The target is a thioredoxin family protein from Alphaproteobacteria, possibly a single domain of it, and the binder is a nanobody, numbered sequentially along its chain.

Target: MARKLTLGVLMLLTSFLANAAGAWAAELLMFDDPNCVWCRRWTAEIGPGYSRSPEGQQAPLRRIQIRDQSKAGVALARPINATPTFVLVEDGQEVGRIAGYAGKDFFYPMLEELLRKLPEPAPLPGPPLRSTMRLP

Starting nanobody: EVQLVESGGGLVQPGGSLRLSCTASGMISSISRMGWYRQAPGNQRELAATILSSGKPLYADSVKGRFTISRDKNTVYLQMNSLKPEDTAVYYCHLVYDNPGGLQDEYWGQGTQVTVSS

Structure prediction before any mutation:
Amino acid sequence: MARKLTLGVLMLLTSFLANAAGAWAAELLMFDDPNCVWCRRWTAEIGPGYSRSPEGQQAPLRRIQIRDQSKAGVALARPINATPTFVLVEDGQEVGRIAGYAGKDFFYPMLEELLRKLPEPAPLPGPPLRSTMRLP
Amino acid sequence: EVQLVESGGGLVQPGGSLRLSCTASGMISSISRMGWYRQAPGNQRELAATILSSGKPLYADSVKGRFTISRDKNTVYLQMNSLKPEDTAVYYCHLVYDNPGGLQDEYWGQGTQVTVSS
Repeated sequence: MARKLTLGVLMLLTSFLANAAGAWAAELLMFDDPNCVWCRRWTAEIGPGYSRSPEGQQAPLRRIQIRDQSKAGVALARPINATPTFVLVEDGQEVGRIAGYAGKDFFYPMLEELLRKLPEPAPLPGPPLRSTMRLP
Repeated sequence: EVQLVESGGGLVQPGGSLRLSCTASGMISSISRMGWYRQAPGNQRELAATILSSGKPLYADSVKGRFTISRDKNTVYLQMNSLKPEDTAVYYCHLVYDNPGGLQDEYWGQGTQVTVSS
């Protein structure tokens, strides 16, 4: 079954204005459950190193039990119905999600792809390239 | 609206092969990843394989070396070799794409049954 998640043009416009307004923090929500085998595996394999990784410094982890998802304080694109589910959040809004954990080779490449969607700093003014080409 | 059309499931003996395909219909501007999750009875849905926008394939540990994912535009394929009874599941196509303006949406197929039994 294909289902469209429509956070499109309206969310873009909101994100644009928010980015212009100032500092923001990203976070990675991990929806878990005490009886979740794959959650325990993530915790053993990724958990100890996550906060020191570049990805973890950019998007600190917050664990939320799946039963408490309504209390996450975040505009989720759709309900969470499986654990683990990882949701990248910026400025209180879902940017994207990673459904499940299939091993360490899977996790960081998918997270890095999500992190590339976060706003970049404005480009720095470059040196005048034509001027350097005209050296005496 | 995006729709996913899956095909290629079926019944096969252990050690056999199947090839799944999934085509995303509609105009999709930028596919972030496309792949397959699976759900066996009594279990939750879990990743089998996905292919990133860069073309990099990612595999669950349980299928590495046996499954090969590939993508041609809006169609993703999963070649499943050396199938085992534990591969029995409903396989769901999964599409993640970037909307205009950079936010992501995702779609799930309706699922195709793969049964590995003698």

All structures and binding changes here are computed predictions, and none has been checked by measurement.

The nanobody starts with CDR2 against a target helix: its L52 and L58 together cover the target's F106, P109, M110 and E113. From CDR1, R33 touches the target's M110 and hydrogen-bonds to the backbone of R97. In CDR3, D98 and E106 form salt bridges with the target's K117 and R78. The framework joins in, with L47 against the target's A102 and F106, and Y37 and Q44 bonded to the target backbone at A99 and T83.

Each mutant is compared with the template, the best design so far.

## G102->R

Problem: G102 in CDR3 only grazes the target's K117. What does a long, positive side chain do here?

Solution: G102->R is expected to help and becomes the template. The arginine forms a salt bridge with the target's E90 and lies against P119. The pose shifts, bringing binder L103 onto the target's A77 and E94. Reaching a carboxylate that glycine cannot probably contributes to the gain.

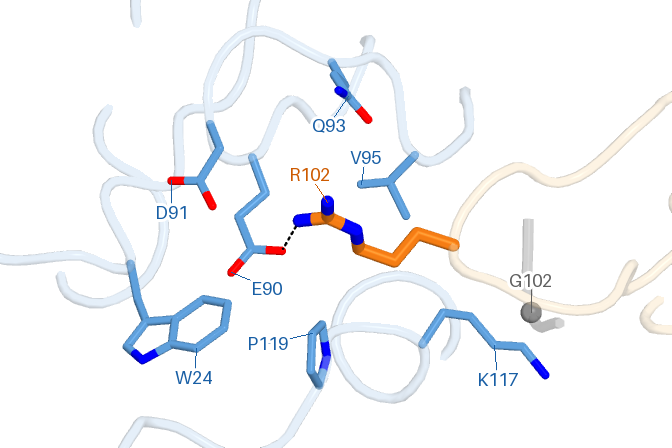
G102->R near target E90, K117 and P119, with the old binder overlaid on the new pose, the old residue gray, the new one orange and the target's residues blue. In every panel, a dashed line is a polar contact in that particular model; the text follows the consensus of the predictions, so the two can differ.

## L52->G/L58->N

Problem: In CDR2, L52 rests on the target's P109 and E113, and L58 on F106 and P109. How does the helix take to glycine and asparagine?

Solution: The predicted loss is large, and the mutant has no reliable pose. Stripping nonpolar cover from the helix is a plausible cause, though the two mutations cannot be judged separately.

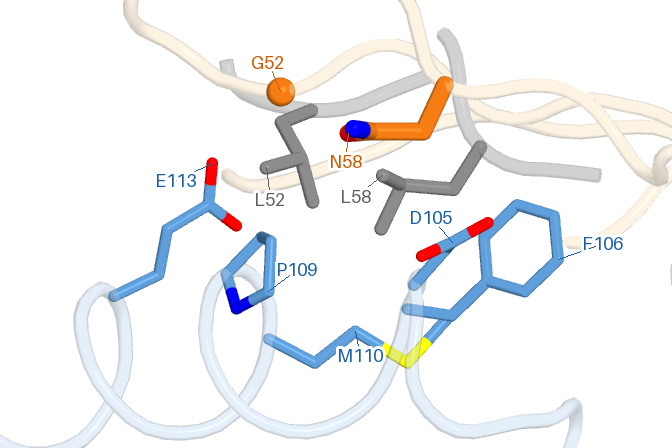
L52->G/L58->N beside target F106, P109, M110 and E113.

## D98->E

Problem: D98 in CDR3 pairs with the target's K117. Does it matter if the acid is one carbon longer?

Solution: On this template it is expected to hurt badly. The salt bridge survives, but binder S32, R102 and L103 lose their contacts with the target's E113, E90 and A77, respectively. The extra length may unsettle the surrounding loops in this pose.

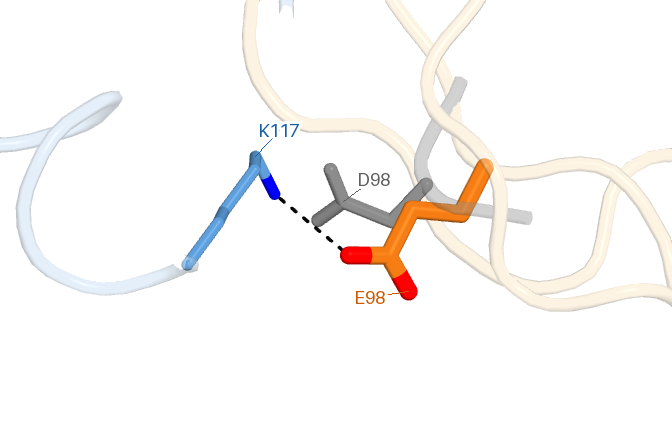
D98->E beside target K117.

## L103->N

Problem: L103 in CDR3 lies against the target's A77 and E94. What follows from a polar side chain of similar size?

Solution: Predicted binding hardly moves, and the template stays. Asparagine only brushes the target's E94 and V95, so the leucine's packing seems to contribute little.

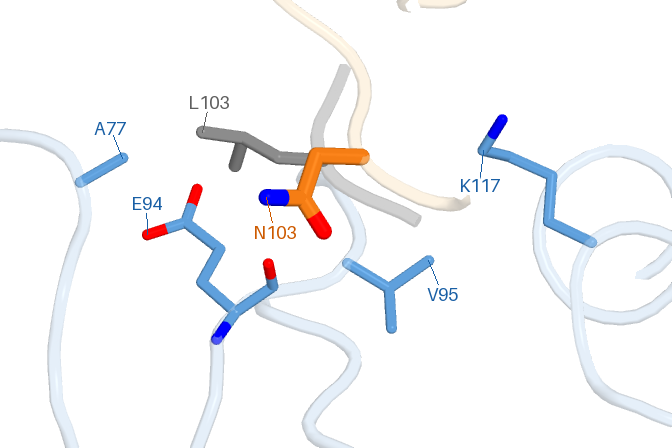
L103->N near target A77, E94 and V95.

## R33->K/D98->K

Problem: Binder R33 touches the target's M110, bonds to the R97 backbone and now pairs with E113, while binder D98 pairs with K117. Can lysine serve at both positions?

Solution: The pair brings a large predicted loss, with no dependable pose. Lysine at 33 keeps the charge but offers fewer hydrogen bonds, and lysine at 98 would face another positive charge. Either or both could be responsible.

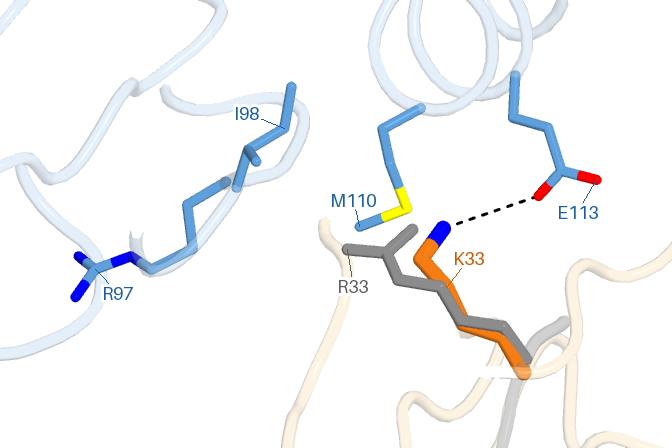
R33->K, from R33->K/D98->K, near target R97, M110 and E113.

## L52->W

Problem: Binder L52 sits on the target's P109 and E113. What happens with a broad aromatic ring in its place?

Solution: The result is a large predicted gain, and L52->W joins the template. Tryptophan covers the target's P109 and M110, whose nonpolar surfaces likely suit its flat ring. Framework Q44 also gains contacts with the target's C36, V37 and W38. Binder S53 lets go of the target's E113, and R33 of the R97 backbone, so those hydrogen bonds appear dispensable.

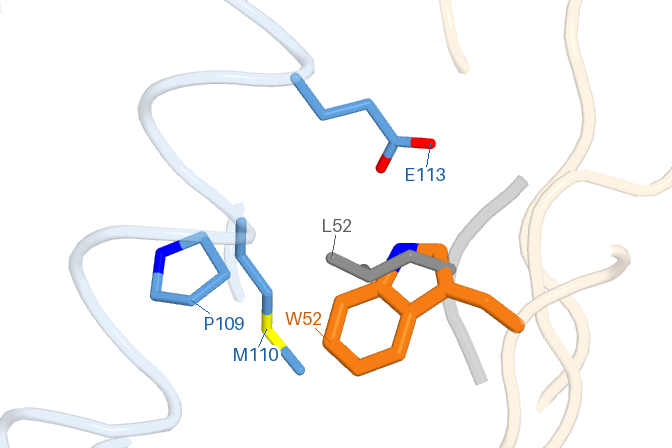
L52->W beside target P109, M110 and E113.

## R33->Y

Problem: Binder R33 lies on the target's M110 and forms a salt bridge with E113. Can tyrosine stand in?

Solution: R33->Y is expected to hurt considerably. Tyrosine still touches the target's M110, but the salt bridge is gone and the pose shifts. Binder S32 loses its bond to the target's E113, and Q44 its hold on C36 and V37. The charge pair may help keep the whole nanobody in register.

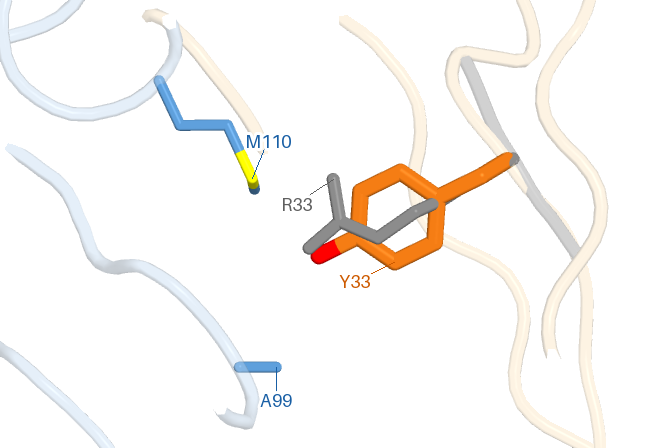
R33->Y near target A99 and M110, with the old binder overlaid on the new pose.

## L103->H

Problem: Binder L103 now rests on the target's E94. What difference does a polar ring make?

Solution: There is no clear predicted change, so leucine stays. Histidine hydrogen-bonds to the backbone of the target's E94, while binder Q44 loses contact with W38. These may offset each other, or the position may matter little.

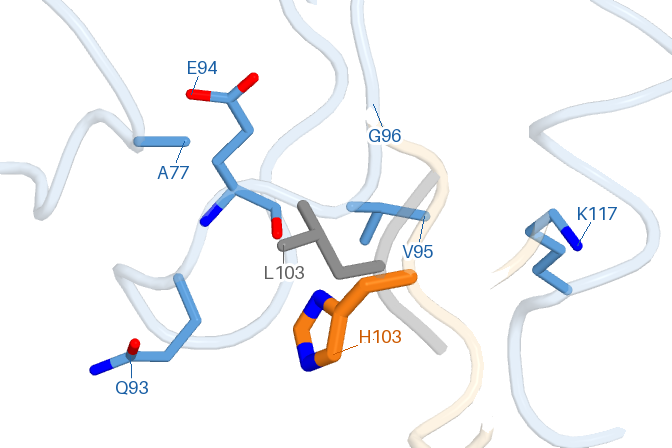
L103->H near target A77, E94, V95 and G96.

## D98->E with W52 present

Problem: Binder D98 still pairs with the target's K117. How does glutamate fare now that the template carries W52?

Solution: This time the prediction is about level, and the mutation is not kept. E98 holds the salt bridge but approaches the target's like-charged E113. Binder R102 trades packing on the target's K117 for a hydrogen bond from its own backbone, and L103 regains A77. The cost of a mutation evidently can depend on the rest of the interface.

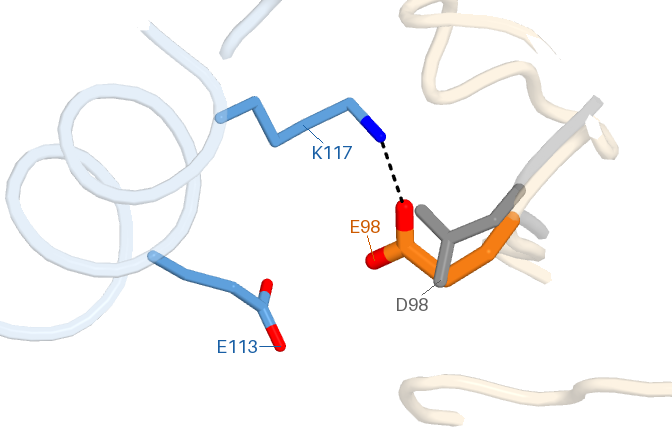
D98->E beside target E113 and K117.

## L103->I

Problem: Binder L103 touches the target's E94. Does it matter where the side chain branches?

Solution: Isoleucine is expected neither to help nor to hurt, leaving the template as it is. It makes only glancing contact with the target's E94 and V95. With asparagine and histidine also tolerated, this position seems to ask for no particular chemistry.

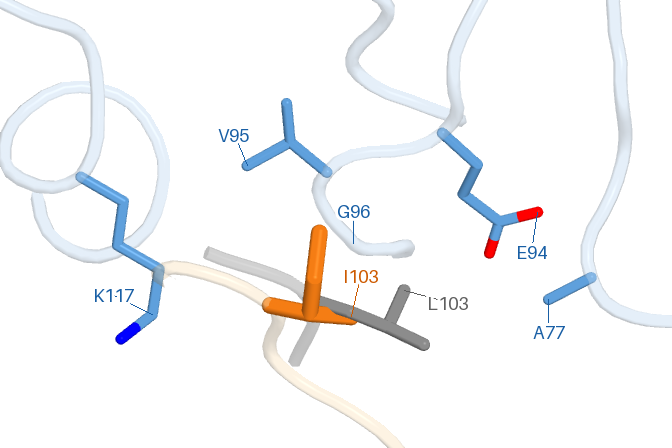
L103->I near target A77, E94 and V95.

## S32->I/N99->T

Problem: S32 in CDR1 hydrogen-bonds to the target's E113, while N99 in CDR3 has no lasting target contact. What comes of isoleucine and threonine here?

Solution: Together they give a predicted gain, and both enter the template. I32 packs against the target's E113, and T99 makes no persistent contact. Binder R33 now also packs against that glutamate, W52 hydrogen-bonds to it, and L103 returns to the target's A77. A snugger fit around the glutamate may explain the gain, but neither mutation can be credited alone.

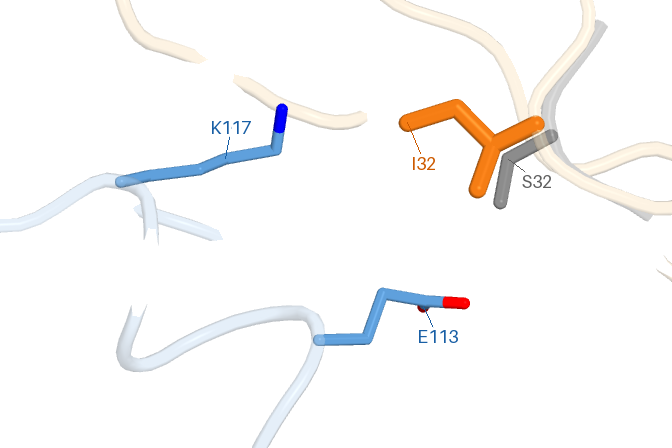
S32->I, from S32->I/N99->T, near target E113 and K117.

## D105->W

Problem: The binder's own D105, in CDR3, forms a salt bridge with the target's R78. What does tryptophan do in its place?

Solution: A large loss is predicted. The ring finds no stable partner and the pose moves, with binder Q44 and Q104 losing their packing on the target's W38 and E113. The mutation probably gives up a useful charge pair for bulk that has nowhere to settle.

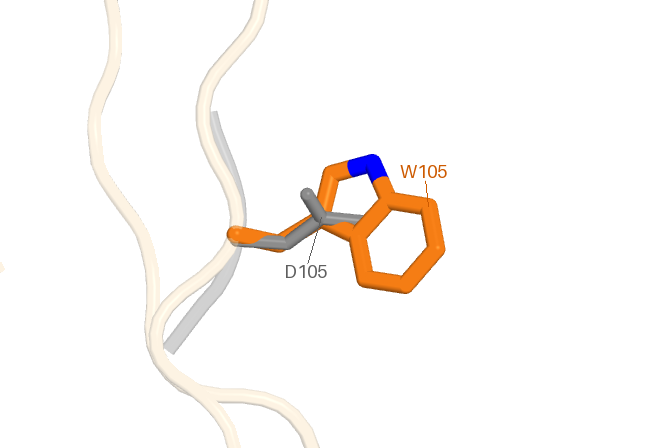
Binder D105->W, with the old binder overlaid on the new pose and no target residue near enough to draw.

## L58->A

Problem: Binder L58 now lies against the target's D105 and F106. How much does its size matter?

Solution: Very little in the prediction, and the template is unchanged. Alanine still touches the target's F106, so a full leucine seems unnecessary, at least with W52 on the helix.

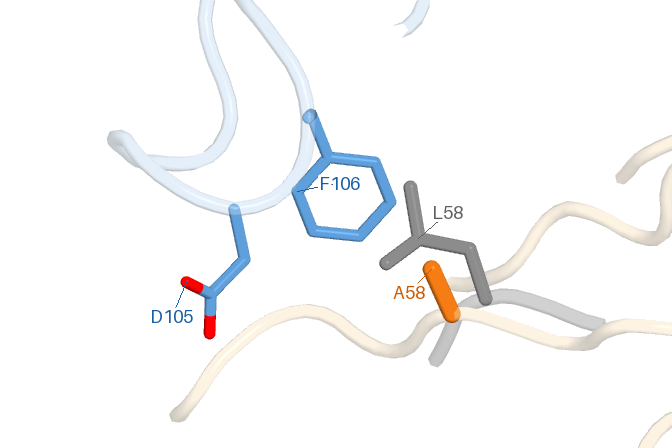
L58->A beside target D105 and F106.

## L58->R

Problem: One of binder L58's two partners, the target's D105 and F106, is acidic. What does arginine make of that?

Solution: The mutant shows neither a predicted gain nor a loss and is set aside. Arginine touches both residues and bonds to the backbone of the target's D105, without forming a salt bridge. Binder Q104 loses its packing on the target's E113. A nearby opposite charge does not guarantee a pairing.

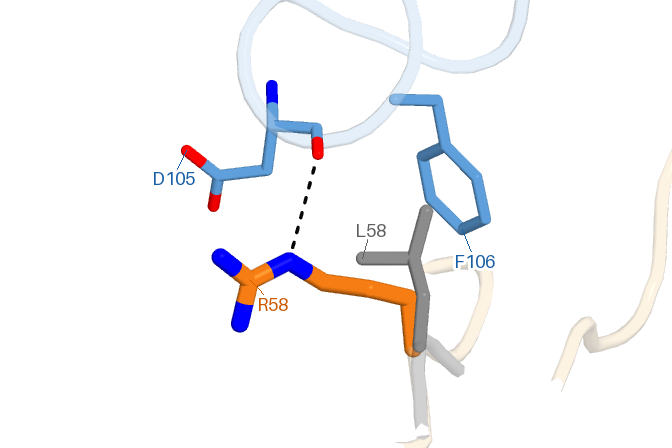
L58->R beside target D105 and F106.

## T50->I

Problem: T50 in CDR2 just skims the target's M110. What does a more hydrophobic side chain change?

Solution: Expected binding is much the same, so threonine remains. Isoleucine packs against the target's F106 and M110, and binder W52 gains packing on E113. However, binder I32, R33 and Q104 each give up a contact with that glutamate, which may cancel the benefit.

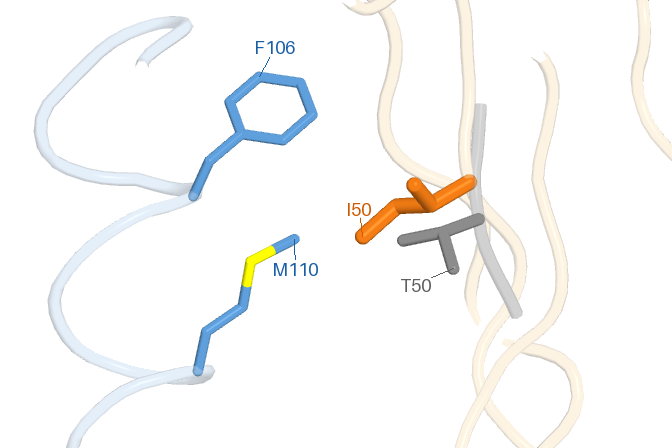
T50->I beside target F106 and M110.

## R33->V

Problem: Binder R33 lies along the target's M110 and E113 and pairs with the latter's charge. Can a short nonpolar residue do the job?

Solution: Valine is expected to hurt severely, and no trustworthy pose emerges. It has neither the reach nor the charge of arginine, and the earlier tyrosine result suggests that bulk alone would not suffice.

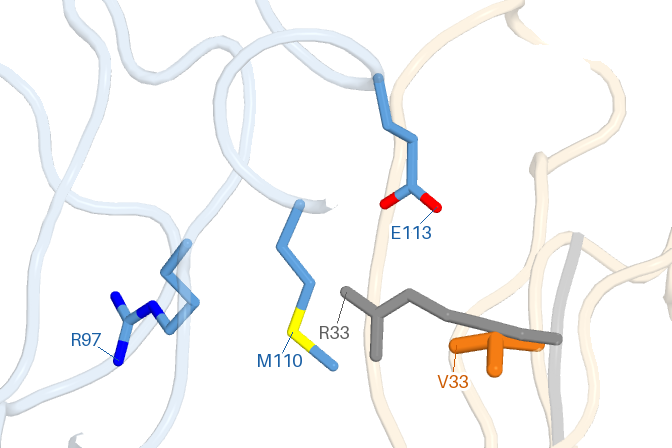
R33->V near target R97, M110 and E113, with the mutant overlaid on the template's pose.

## R33->M/D98->E

Problem: Binder R33 engages the target's M110 and E113, and binder D98 pairs with K117. What happens with a long, neutral chain at 33 and a longer acid at 98?

Solution: The mutant suffers a large predicted loss and has no convincing pose. Losing the arginine's charge is the likelier cause, since every mutant without R33 fares poorly. D98->E has been both costly and neutral on earlier templates, however, so it may share the blame.

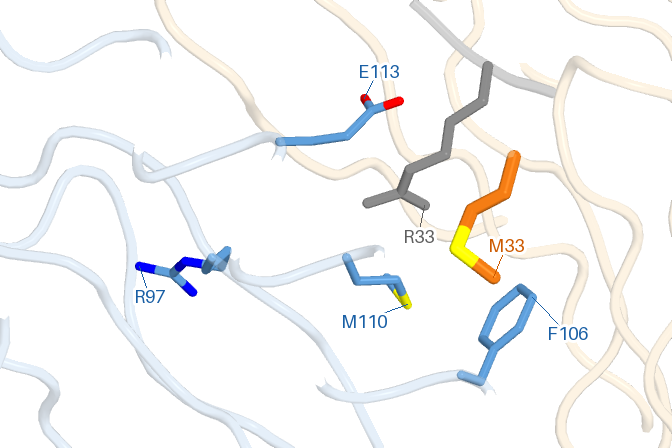
R33->M, from R33->M/D98->E, near target R97, F106, M110 and E113.

## What the target wants

The best design carries S32->I/L52->W/N99->T/G102->R. It has a confidently modelled interface and a large predicted gain over the start.

Final nanobody: EVQLVESGGGLVQPGGSLRLSCTASGMISSIIRMGWYRQAPGNQRELAATIWSSGKPLYADSVKGRFTISRDKNTVYLQMNSLKPEDTAVYYCHLVYDTPGRLQDEYWGQGTQVTVSS

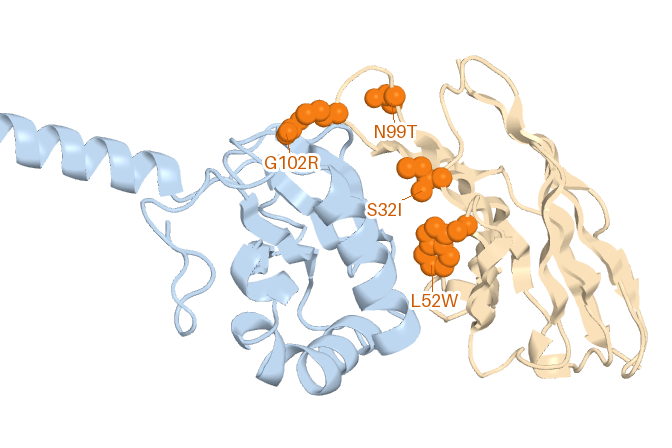
The final complex, with the target pale blue, the binder pale orange and the side chains that differ from the start as orange spheres.

The predictions favor a binder built around the target helix running from F106 to K117. They call for tryptophan at binder position 52, covering the target's P109 and M110, and arginine at 33, pairing with E113. Isoleucine at 32 packs on the same glutamate, though its benefit is seen only together with T99.

In CDR3, they favor complementary charges: arginine at 102 for the target's E90, aspartate at 105 for R78, and an acid at 98 for K117, with aspartate the safer length. Framework Y37, Q44 and L47 also contact the target, but their preferences are untested.

Binder positions 50, 58 and 103 accept the single substitutions tried, without predicted gain. The changes to avoid are replacing R33, putting tryptophan at 105, and removing both CDR2 leucines in favor of glycine and asparagine.